# Shaping a nanobody against an aminopeptidase N domain

The target comes from an aminopeptidase N C-terminal domain-containing protein of Gammaproteobacteria. Its binding site combines helices and loops, with hydrophobic patches beside charged side chains.

Target sequence: YSDEELAFLIQHETNGFNQWQATQTLLERILLEDNSADTYIQAIQSTLPELVGSDPLLASRLFDVPTEGYLGSRIDQNYAPADIHVKREALLNRLAQELGSFWKDT

Starting binder, a 117-residue nanobody: QVQLQESGGGLVQPGGSLRLSCAASGSISGINMMGWYRQAPGKQRELVAAIIINGLLYYADSVKGRFTISRDNAKNTVYLQMNSLKPEDTAVYYCTARDGYYRVNYWGQGTQVTVSS

Predicted starting complex, target first:
Amino acid sequence: YSDEELAFLIQHETNGFNQWQATQTLLERILLEDNSADTYIQAIQSTLPELVGSDPLLASRLFDVPTEGYLGSRIDQNYAPADIHVKREALLNRLAQELGSFWKDT
Amino acid sequence: QVQLQESGGGLVQPGGSLRLSCAASGSISGINMMGWYRQAPGKQRELVAAIIINGLLYYADSVKGRFTISRDNAKNTVYLQMNSLKPEDTAVYYCTARDGYYRVNYWGQGTQVTVSS
């Protein structure tokens, strides 16, 4: 699936596992393939308000960024562990800027 | 690692009110959800209310219009204002938090709420 097709699944899929799985695929591409986070963020922003009302636990998991251990298991020896950490931290900071954070009002 | 400290439970008559508090401490910057579950004897645990990310709110249908969840960011505390209490609200109420950075859930020790004449 393309990034745009995965974003469509996040926004329109009625099966929560498929929505979650589409988020994880996009997040992996952002972290390992240097894809832009824009498509993921826009899909989440459009979906989240309604999803919180219907499935709040799923809503809280759509932002689960893959762990460094998982990301390391998905790549060969060409990726340094520090690069994964830096990219993951950068994505988390971008998500806090775009989606907000729990303890700060924006 | 996060610690959750609950308070505010007790015995109240039907129609009464209680306010639960849950103070979060420790490494709390990764929290993206806090909320309240309840569990009555012999029943499954039920999510009652939650705040997700920067303020999206969830309420179970059984408590809509009676319960209000809020937070005080200066005190790292989440509140559950429970109004118009009914006997069926009797349960142990648990504070919960999710850290999205480490993908870990945390639980408080629980506080008893009893609604009885």

The structures are computed, and so are the binding outcomes drawn from them; nothing is measured. Residues are numbered sequentially along each chain, not by an antibody scheme. Each mutant is made from and compared with the working design, the best binder so far.

## The CDR loops, from the target's Trp103 to Glu89

Does I28F favour or disfavour binding?

Result: It is predicted to favour binding. In CDR1, Ile28 rests on the target's Trp103 and makes a backbone hydrogen bond to it. Phe28 keeps the packing without the bond, so an aromatic ring probably suits the tryptophan better. The binder's Tyr101 also gains the target's Val65 and stops packing against Glu89. I28F joins the working design.

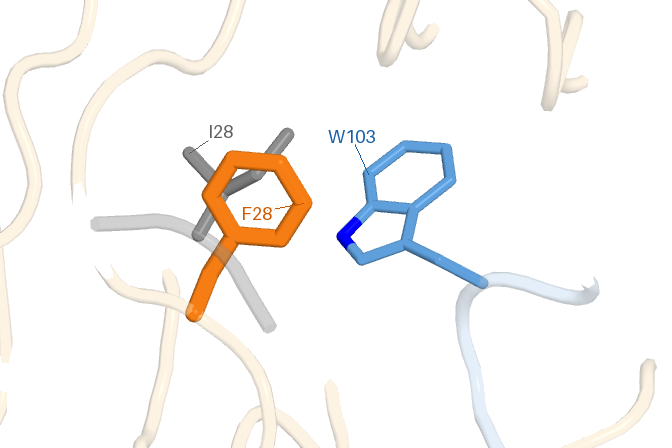
I28F beside the target's Trp103, with the old side chain gray, the new one orange and target residues blue. Here and below, any dashes link polar atoms that lie close in one sampled model; only those that persist from model to model count as bonds in the text.

What does N32K/Y101F do to complex formation?

Result: It is predicted to be strongly disfavoured. In CDR1, Lys32 still touches the target's Phe63 but lacks Asn32's hydrogen bond to the Ser60 backbone. In CDR3, Phe101 loses the target's Val65 and the hydrogen bond to Glu89. This mutant alone cannot show which mutation is responsible.

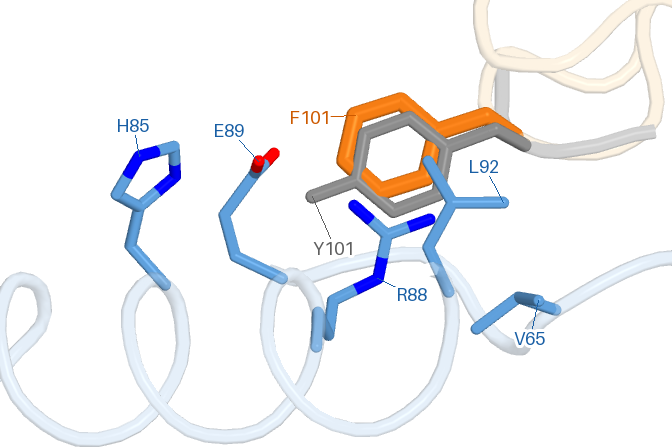
Y101F with the target's Val65, Arg88, Glu89 and Leu92.

Does Y101D bind more tightly or more loosely?

Result: Far more loosely, by prediction, with no reliable docking. Tyr101 lies against the target's Val65, Arg88 and Leu92. Aspartate is probably too short and polar to cover that surface, and would bring negative charge near Glu89.

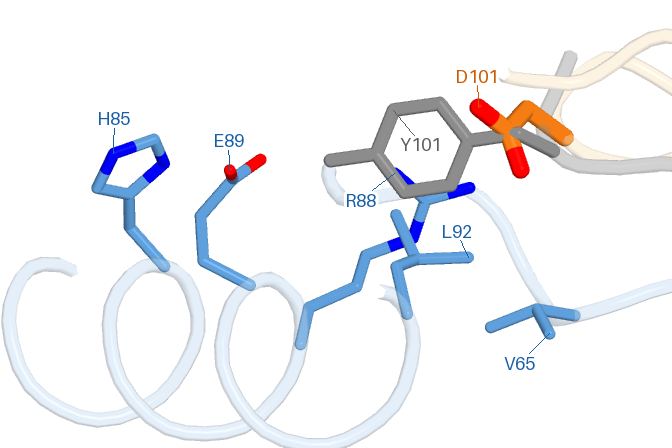
Y101D with the target's Val65, Arg88, Glu89 and Leu92.

Is I53Y/Y101E favourable for binding?

Result: It is predicted to be highly unfavourable, and the binder's placement becomes uncertain. Ile53 in CDR2 touches the target's Phe63, where tyrosine adds bulk and a polar tip. Glutamate again replaces the ring at binder position 101 with an acid. Either could hurt.

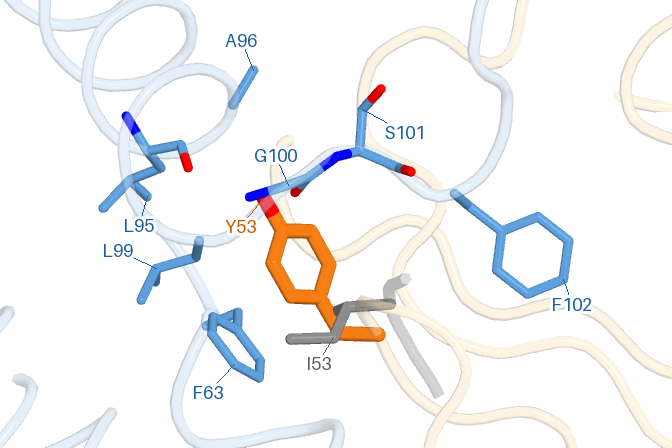
I53Y, laid onto the earlier design's pose, near the target's Phe63, Leu99 and Phe102.

## The target's Ser60 to Val65 stretch and its surroundings

How does R103V affect complex formation?

Result: It is predicted to be disfavoured. Arg103 in CDR3 forms a salt bridge with the target's Asp64 and a hydrogen bond to Gln24. Valine still touches Asp64 but can make neither polar interaction, which likely explains the loss.

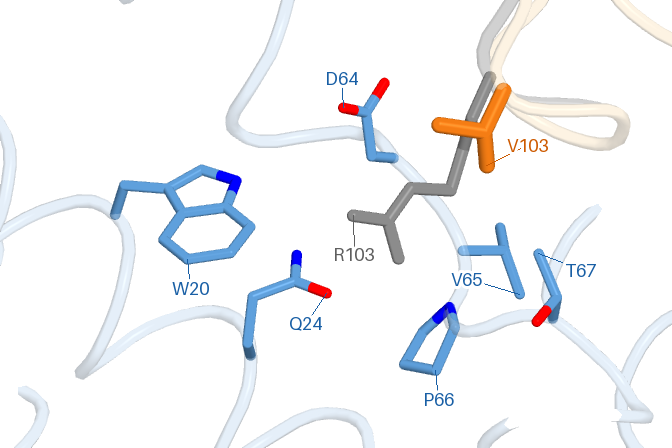
R103V with the target's Gln24 and Asp64.

Is binding tighter or looser with Y58F/G100R?

Result: Much looser, as modelled. In CDR2, Tyr58 covers the target's Gly53 and Pro56, while in CDR3 the binder's Gly100 forms a backbone-to-backbone hydrogen bond with the target's Val65. Neither replacement holds a consistent contact. Arginine may not fit where the backbones meet, though the pair leaves that unproven.

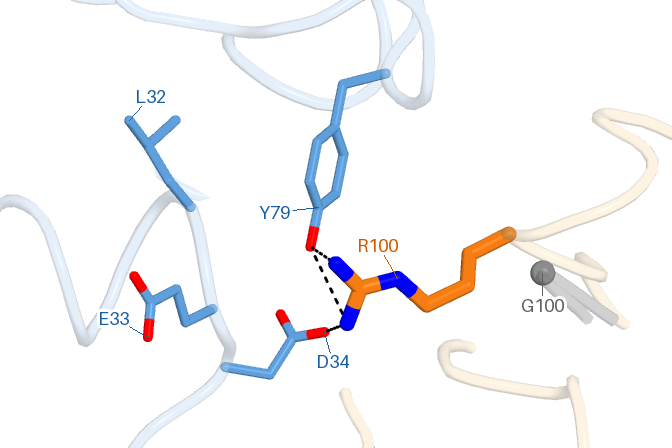
G100R, with the old binder laid onto the new pose, near the target's Leu32, Glu33, Asp34 and Tyr79.

Does I53V/G100W help or hinder binding?

Result: It is predicted to hinder binding severely, leaving no credible pose. Valine shortens the side chain that meets the target's Phe63, and tryptophan adds bulk beside the backbone bond to Val65. Crowding at binder position 100 would fit both mutants that replace this glycine, but neither isolates it.

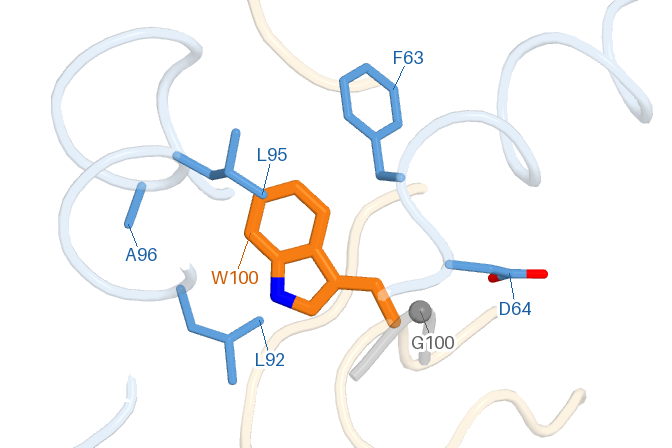
G100W near the target's Phe63, Asp64 and Leu92.

What does Y101F alone do to complex formation?

Result: It is predicted to leave it about unchanged. Phe101 loses the hydrogen bond to the target's Glu89 but lies against Val65, Arg88, Glu89 and Leu92, and keeps the backbone bond to Arg88. The ring seems to matter more than the hydroxyl, which shifts suspicion in N32K/Y101F to the lysine or the combination. The working design keeps Tyr101.

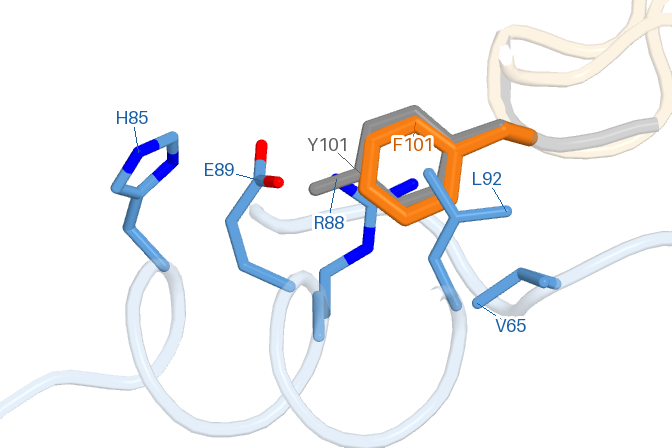
Y101F with the target's Val65, Arg88, Glu89 and Leu92.

Does R98K tighten or loosen binding?

Result: It is predicted to loosen it greatly. Arg98 in CDR3 forms a salt bridge with the target's Asp64 and lies against the like-charged Arg61. Lysine keeps the bridge and touches Ser60 instead of Arg61. Elsewhere the binder gains contacts with the target's Trp103 and Asp64 backbone, and loses them with Pro56 and Val65. These shifts do not readily explain so large a drop.

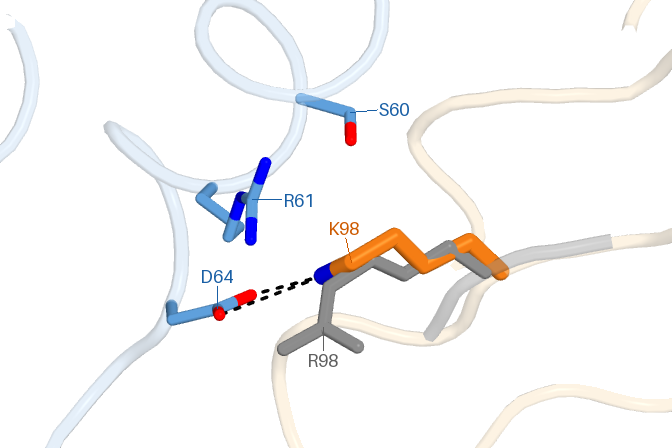
R98K with the target's Ser60, Arg61 and Asp64.

Does N32I favour or disfavour binding?

Result: It is predicted to do neither. Isoleucine gives up the hydrogen bond to the target's Ser60 backbone but nestles against Ser60 and Phe63. That bond appears dispensable, so lysine's charge or length is the likelier problem in N32K/Y101F. Asn32 stays.

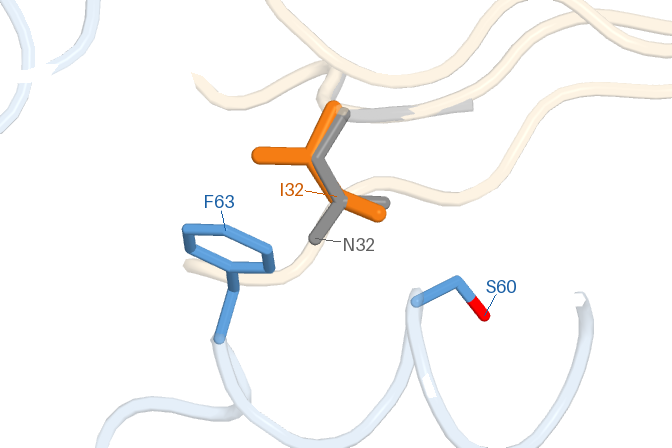
N32I with the target's Ser60 and Phe63.

## The hydrophobic patch around the target's Phe102 and Phe63

What is the effect of I31L on complex formation?

Result: It is predicted to be strongly disfavoured, with no dependable docked structure. Ile31 in CDR1 leans on the target's Phe102. Leucine is similarly hydrophobic but branches farther from the backbone, so exact shape may matter here.

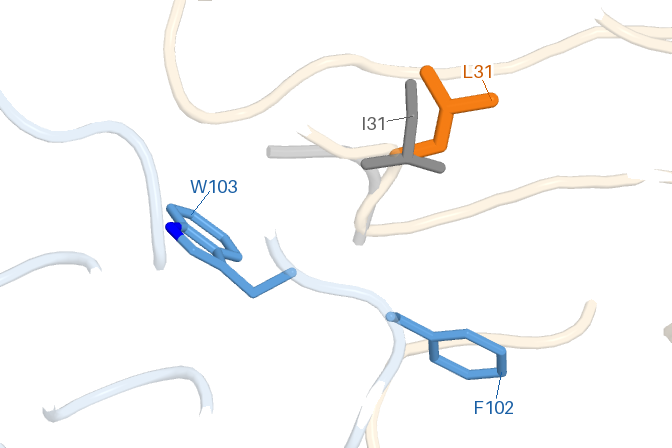
I31L with the target's Phe102 and Trp103.

Does I51E/R98T bind more tightly or more loosely?

Result: Far more loosely, by prediction, and the pose is unresolved. Glutamate puts charge where Ile51 of CDR2 meets the target's Phe102, and threonine cannot replace Arg98's salt bridge to the target's Asp64. Both are plausible causes.

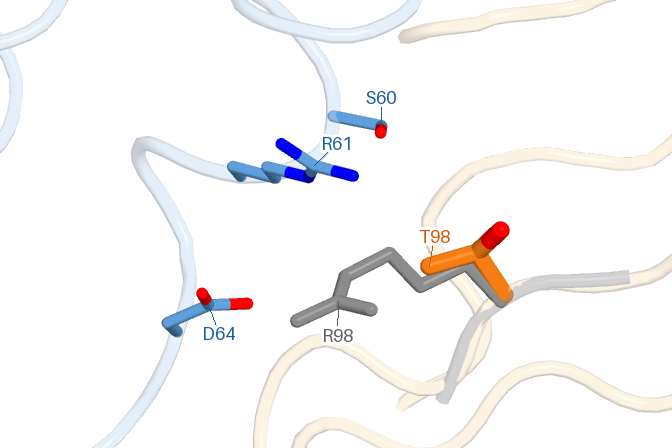
R98T, laid onto the earlier design's pose, near the target's Ser60, Arg61 and Asp64.

Is L56A/R103F favourable for binding?

Result: It is predicted to be very unfavourable, with no convincing complex. Alanine trims Leu56, the CDR2 side chain against the target's Leu48 and Val52. Phenylalanine, like valine earlier, cannot make Arg103's polar links to the target's Asp64 and Gln24. Their separate costs are unknown.

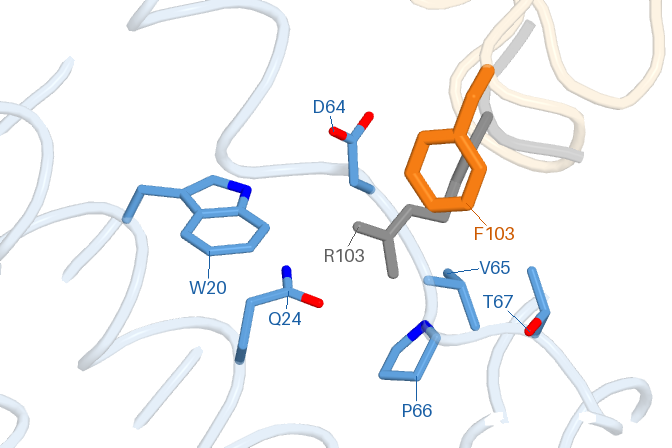
R103F with the target's Gln24 and Asp64.

How does complex formation respond to I53F?

Result: It is predicted to be disfavoured. Phe53 reaches beyond the target's Phe63 to Leu48, Leu99 and Gly100, but the binder's Asn32 loses touch with Phe63. The larger ring may disturb neighbouring packing, offsetting its added contacts.

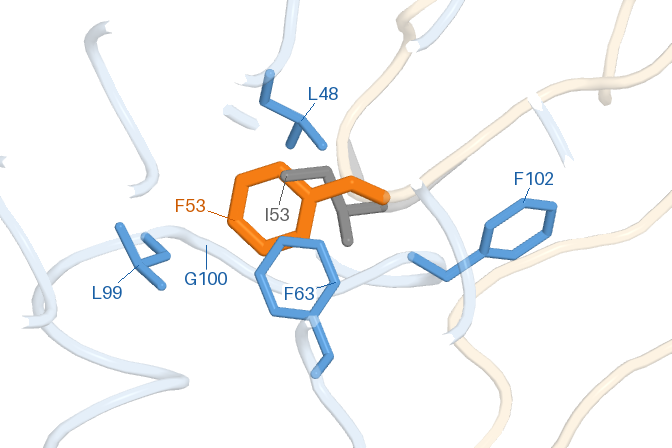
I53F with the target's Leu48, Phe63, Leu99 and Gly100.

Is binding tighter or looser with G30L/I53W?

Result: Looser, as modelled. In CDR1, Leu30 settles against the target's Leu92, which glycine only grazes. Trp53 spans the target's Phe63, Leu95, Leu99 and Ser101. However, the binder's Asn32 again loses Phe63, and framework residues Arg71 and Asn73 give up a hydrogen bond to the target's Phe102 and packing against Trp103, respectively. Excess bulk at position 53 would fit, though Leu30 may contribute.

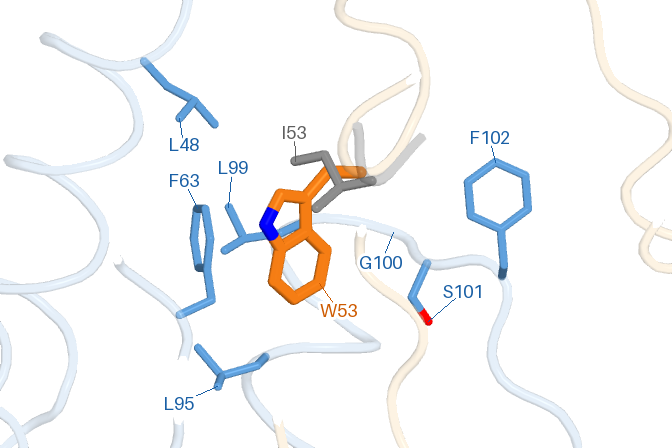
I53W with the target's Phe63, Leu95, Leu99 and Ser101.

## The target's helical surfaces around Pro56 and Leu92

Does F28L/Y58T help or hinder binding?

Result: It is predicted to hinder binding greatly, and no trustworthy pose emerges. Two rings go at once, one from the target's Trp103 and one from Gly53 and Pro56. The smaller side chains probably cover these surfaces less well, but the blame cannot be divided.

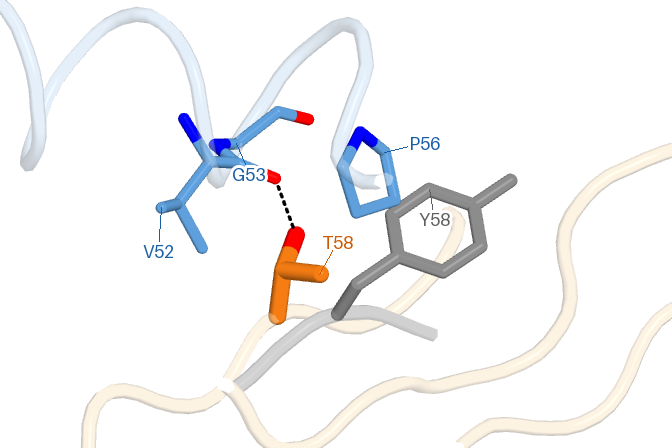
Y58T with the target's Val52, Gly53 and Pro56.

What does S29M/Y101E do to complex formation?

Result: It is predicted to be strongly disfavoured. Position 29 in CDR1 only brushes the target, at Leu92 before and Glu89 after. Glu101 gains a salt bridge with the target's Arg88 but loses Val65 and the hydrogen bond to Glu89. As with Y101D, an acid seems a poor substitute for the ring, although Met29's share is unknown.

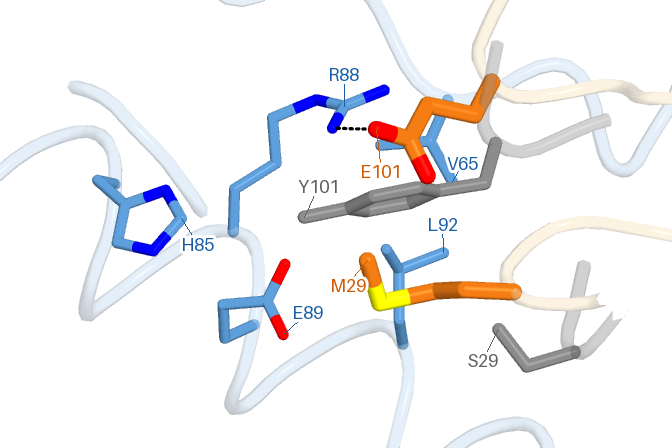
Y101E and S29M near the target's Val65, Arg88, Glu89 and Leu92.

Does Y58F alone bind more tightly or more loosely?

Result: Neither; it is predicted to bind about as well. Phe58 loses the target's Gly53 but stays on Pro56, so the hydroxyl appears optional. This points to G100R, alone or in combination, as the trouble in Y58F/G100R. Tyr58 is retained.

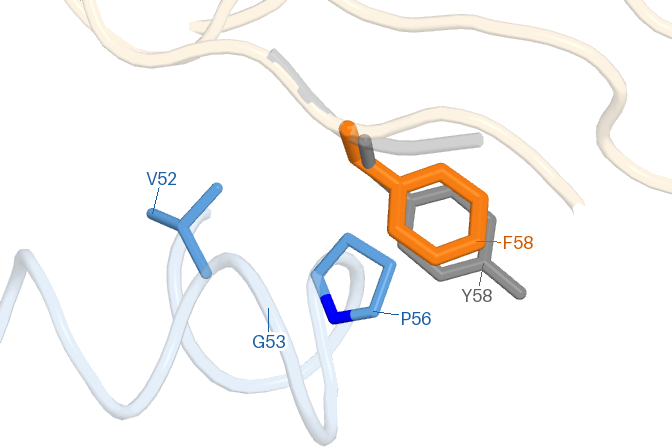
Y58F with the target's Val52, Gly53 and Pro56.

Does I52F/L56E favour or disfavour binding?

Result: It is predicted to favour binding. In CDR2, Phe52 keeps isoleucine's contacts with the target's Val52 and Pro56 and extends to Ala59 and Ser60. Glu56 stays against the target's Val52 and trades Leu48 for Pro49, without forming a salt bridge. The binder loses some packing elsewhere, against the target's Leu57, Arg61 and Val65. Broader coverage by the ring is a plausible reason for the gain, but neither mutation is tested alone. Both join the working design.

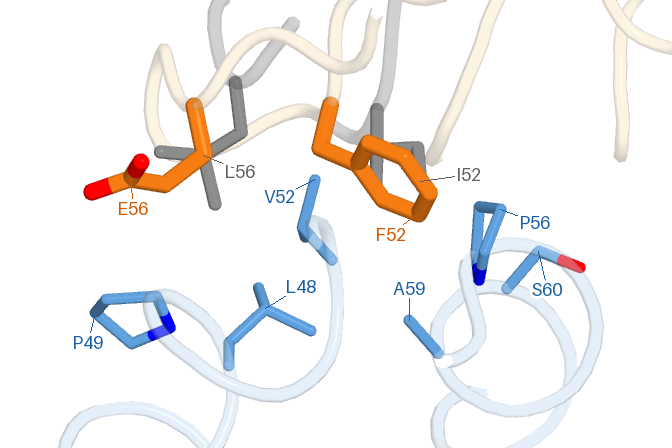
I52F/L56E with the target's Leu48, Pro49, Val52, Pro56, Ala59 and Ser60.

## The whole interface

The best design overall carries I28F/I52F/L56E. It is predicted to bind far better than the starting nanobody, with a confidently modelled interface.

Final sequence: QVQLQESGGGLVQPGGSLRLSCAASGSFSGINMMGWYRQAPGKQRELVAAIFINGELYYADSVKGRFTISRDNAKNTVYLQMNSLKPEDTAVYYCTARDGYYRVNYWGQGTQVTVSS

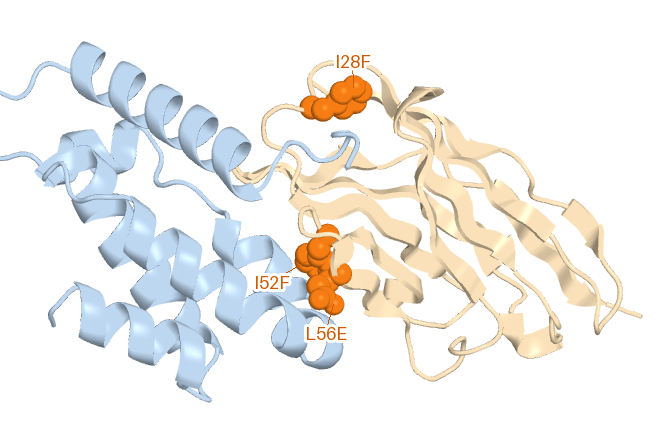
The final complex, with the target pale blue, the binder pale orange and side chains that differ from the start as orange spheres.

The predictions favour hydrophobic cover for the target's Phe102 and Trp103, with phenylalanine at binder position 28 and isoleucine at 31, supported by Met34, Ile51 and nearby framework residues. Along the target's Val52 to Ser60 stretch, they favour Phe52 paired with Glu56 and accept either tyrosine or phenylalanine at 58. Beside the target's Phe63, isoleucine at 53 fares better than the larger rings tried, while position 32 accepts asparagine or isoleucine.

In CDR3, the predictions favour arginines at 98 and 103 around the target's Asp64, and an aromatic ring at 101 against Arg88 and Leu92. Keeping glycine at 100 appears safest, although its replacements are tried only alongside other mutations.

The changes to avoid are acids at binder position 101, extra bulk at 53 or 100, loss of either CDR3 arginine at the interface, and probably lysine at 32. Even conservative swaps such as I31L and R98K carry large predicted costs against this target.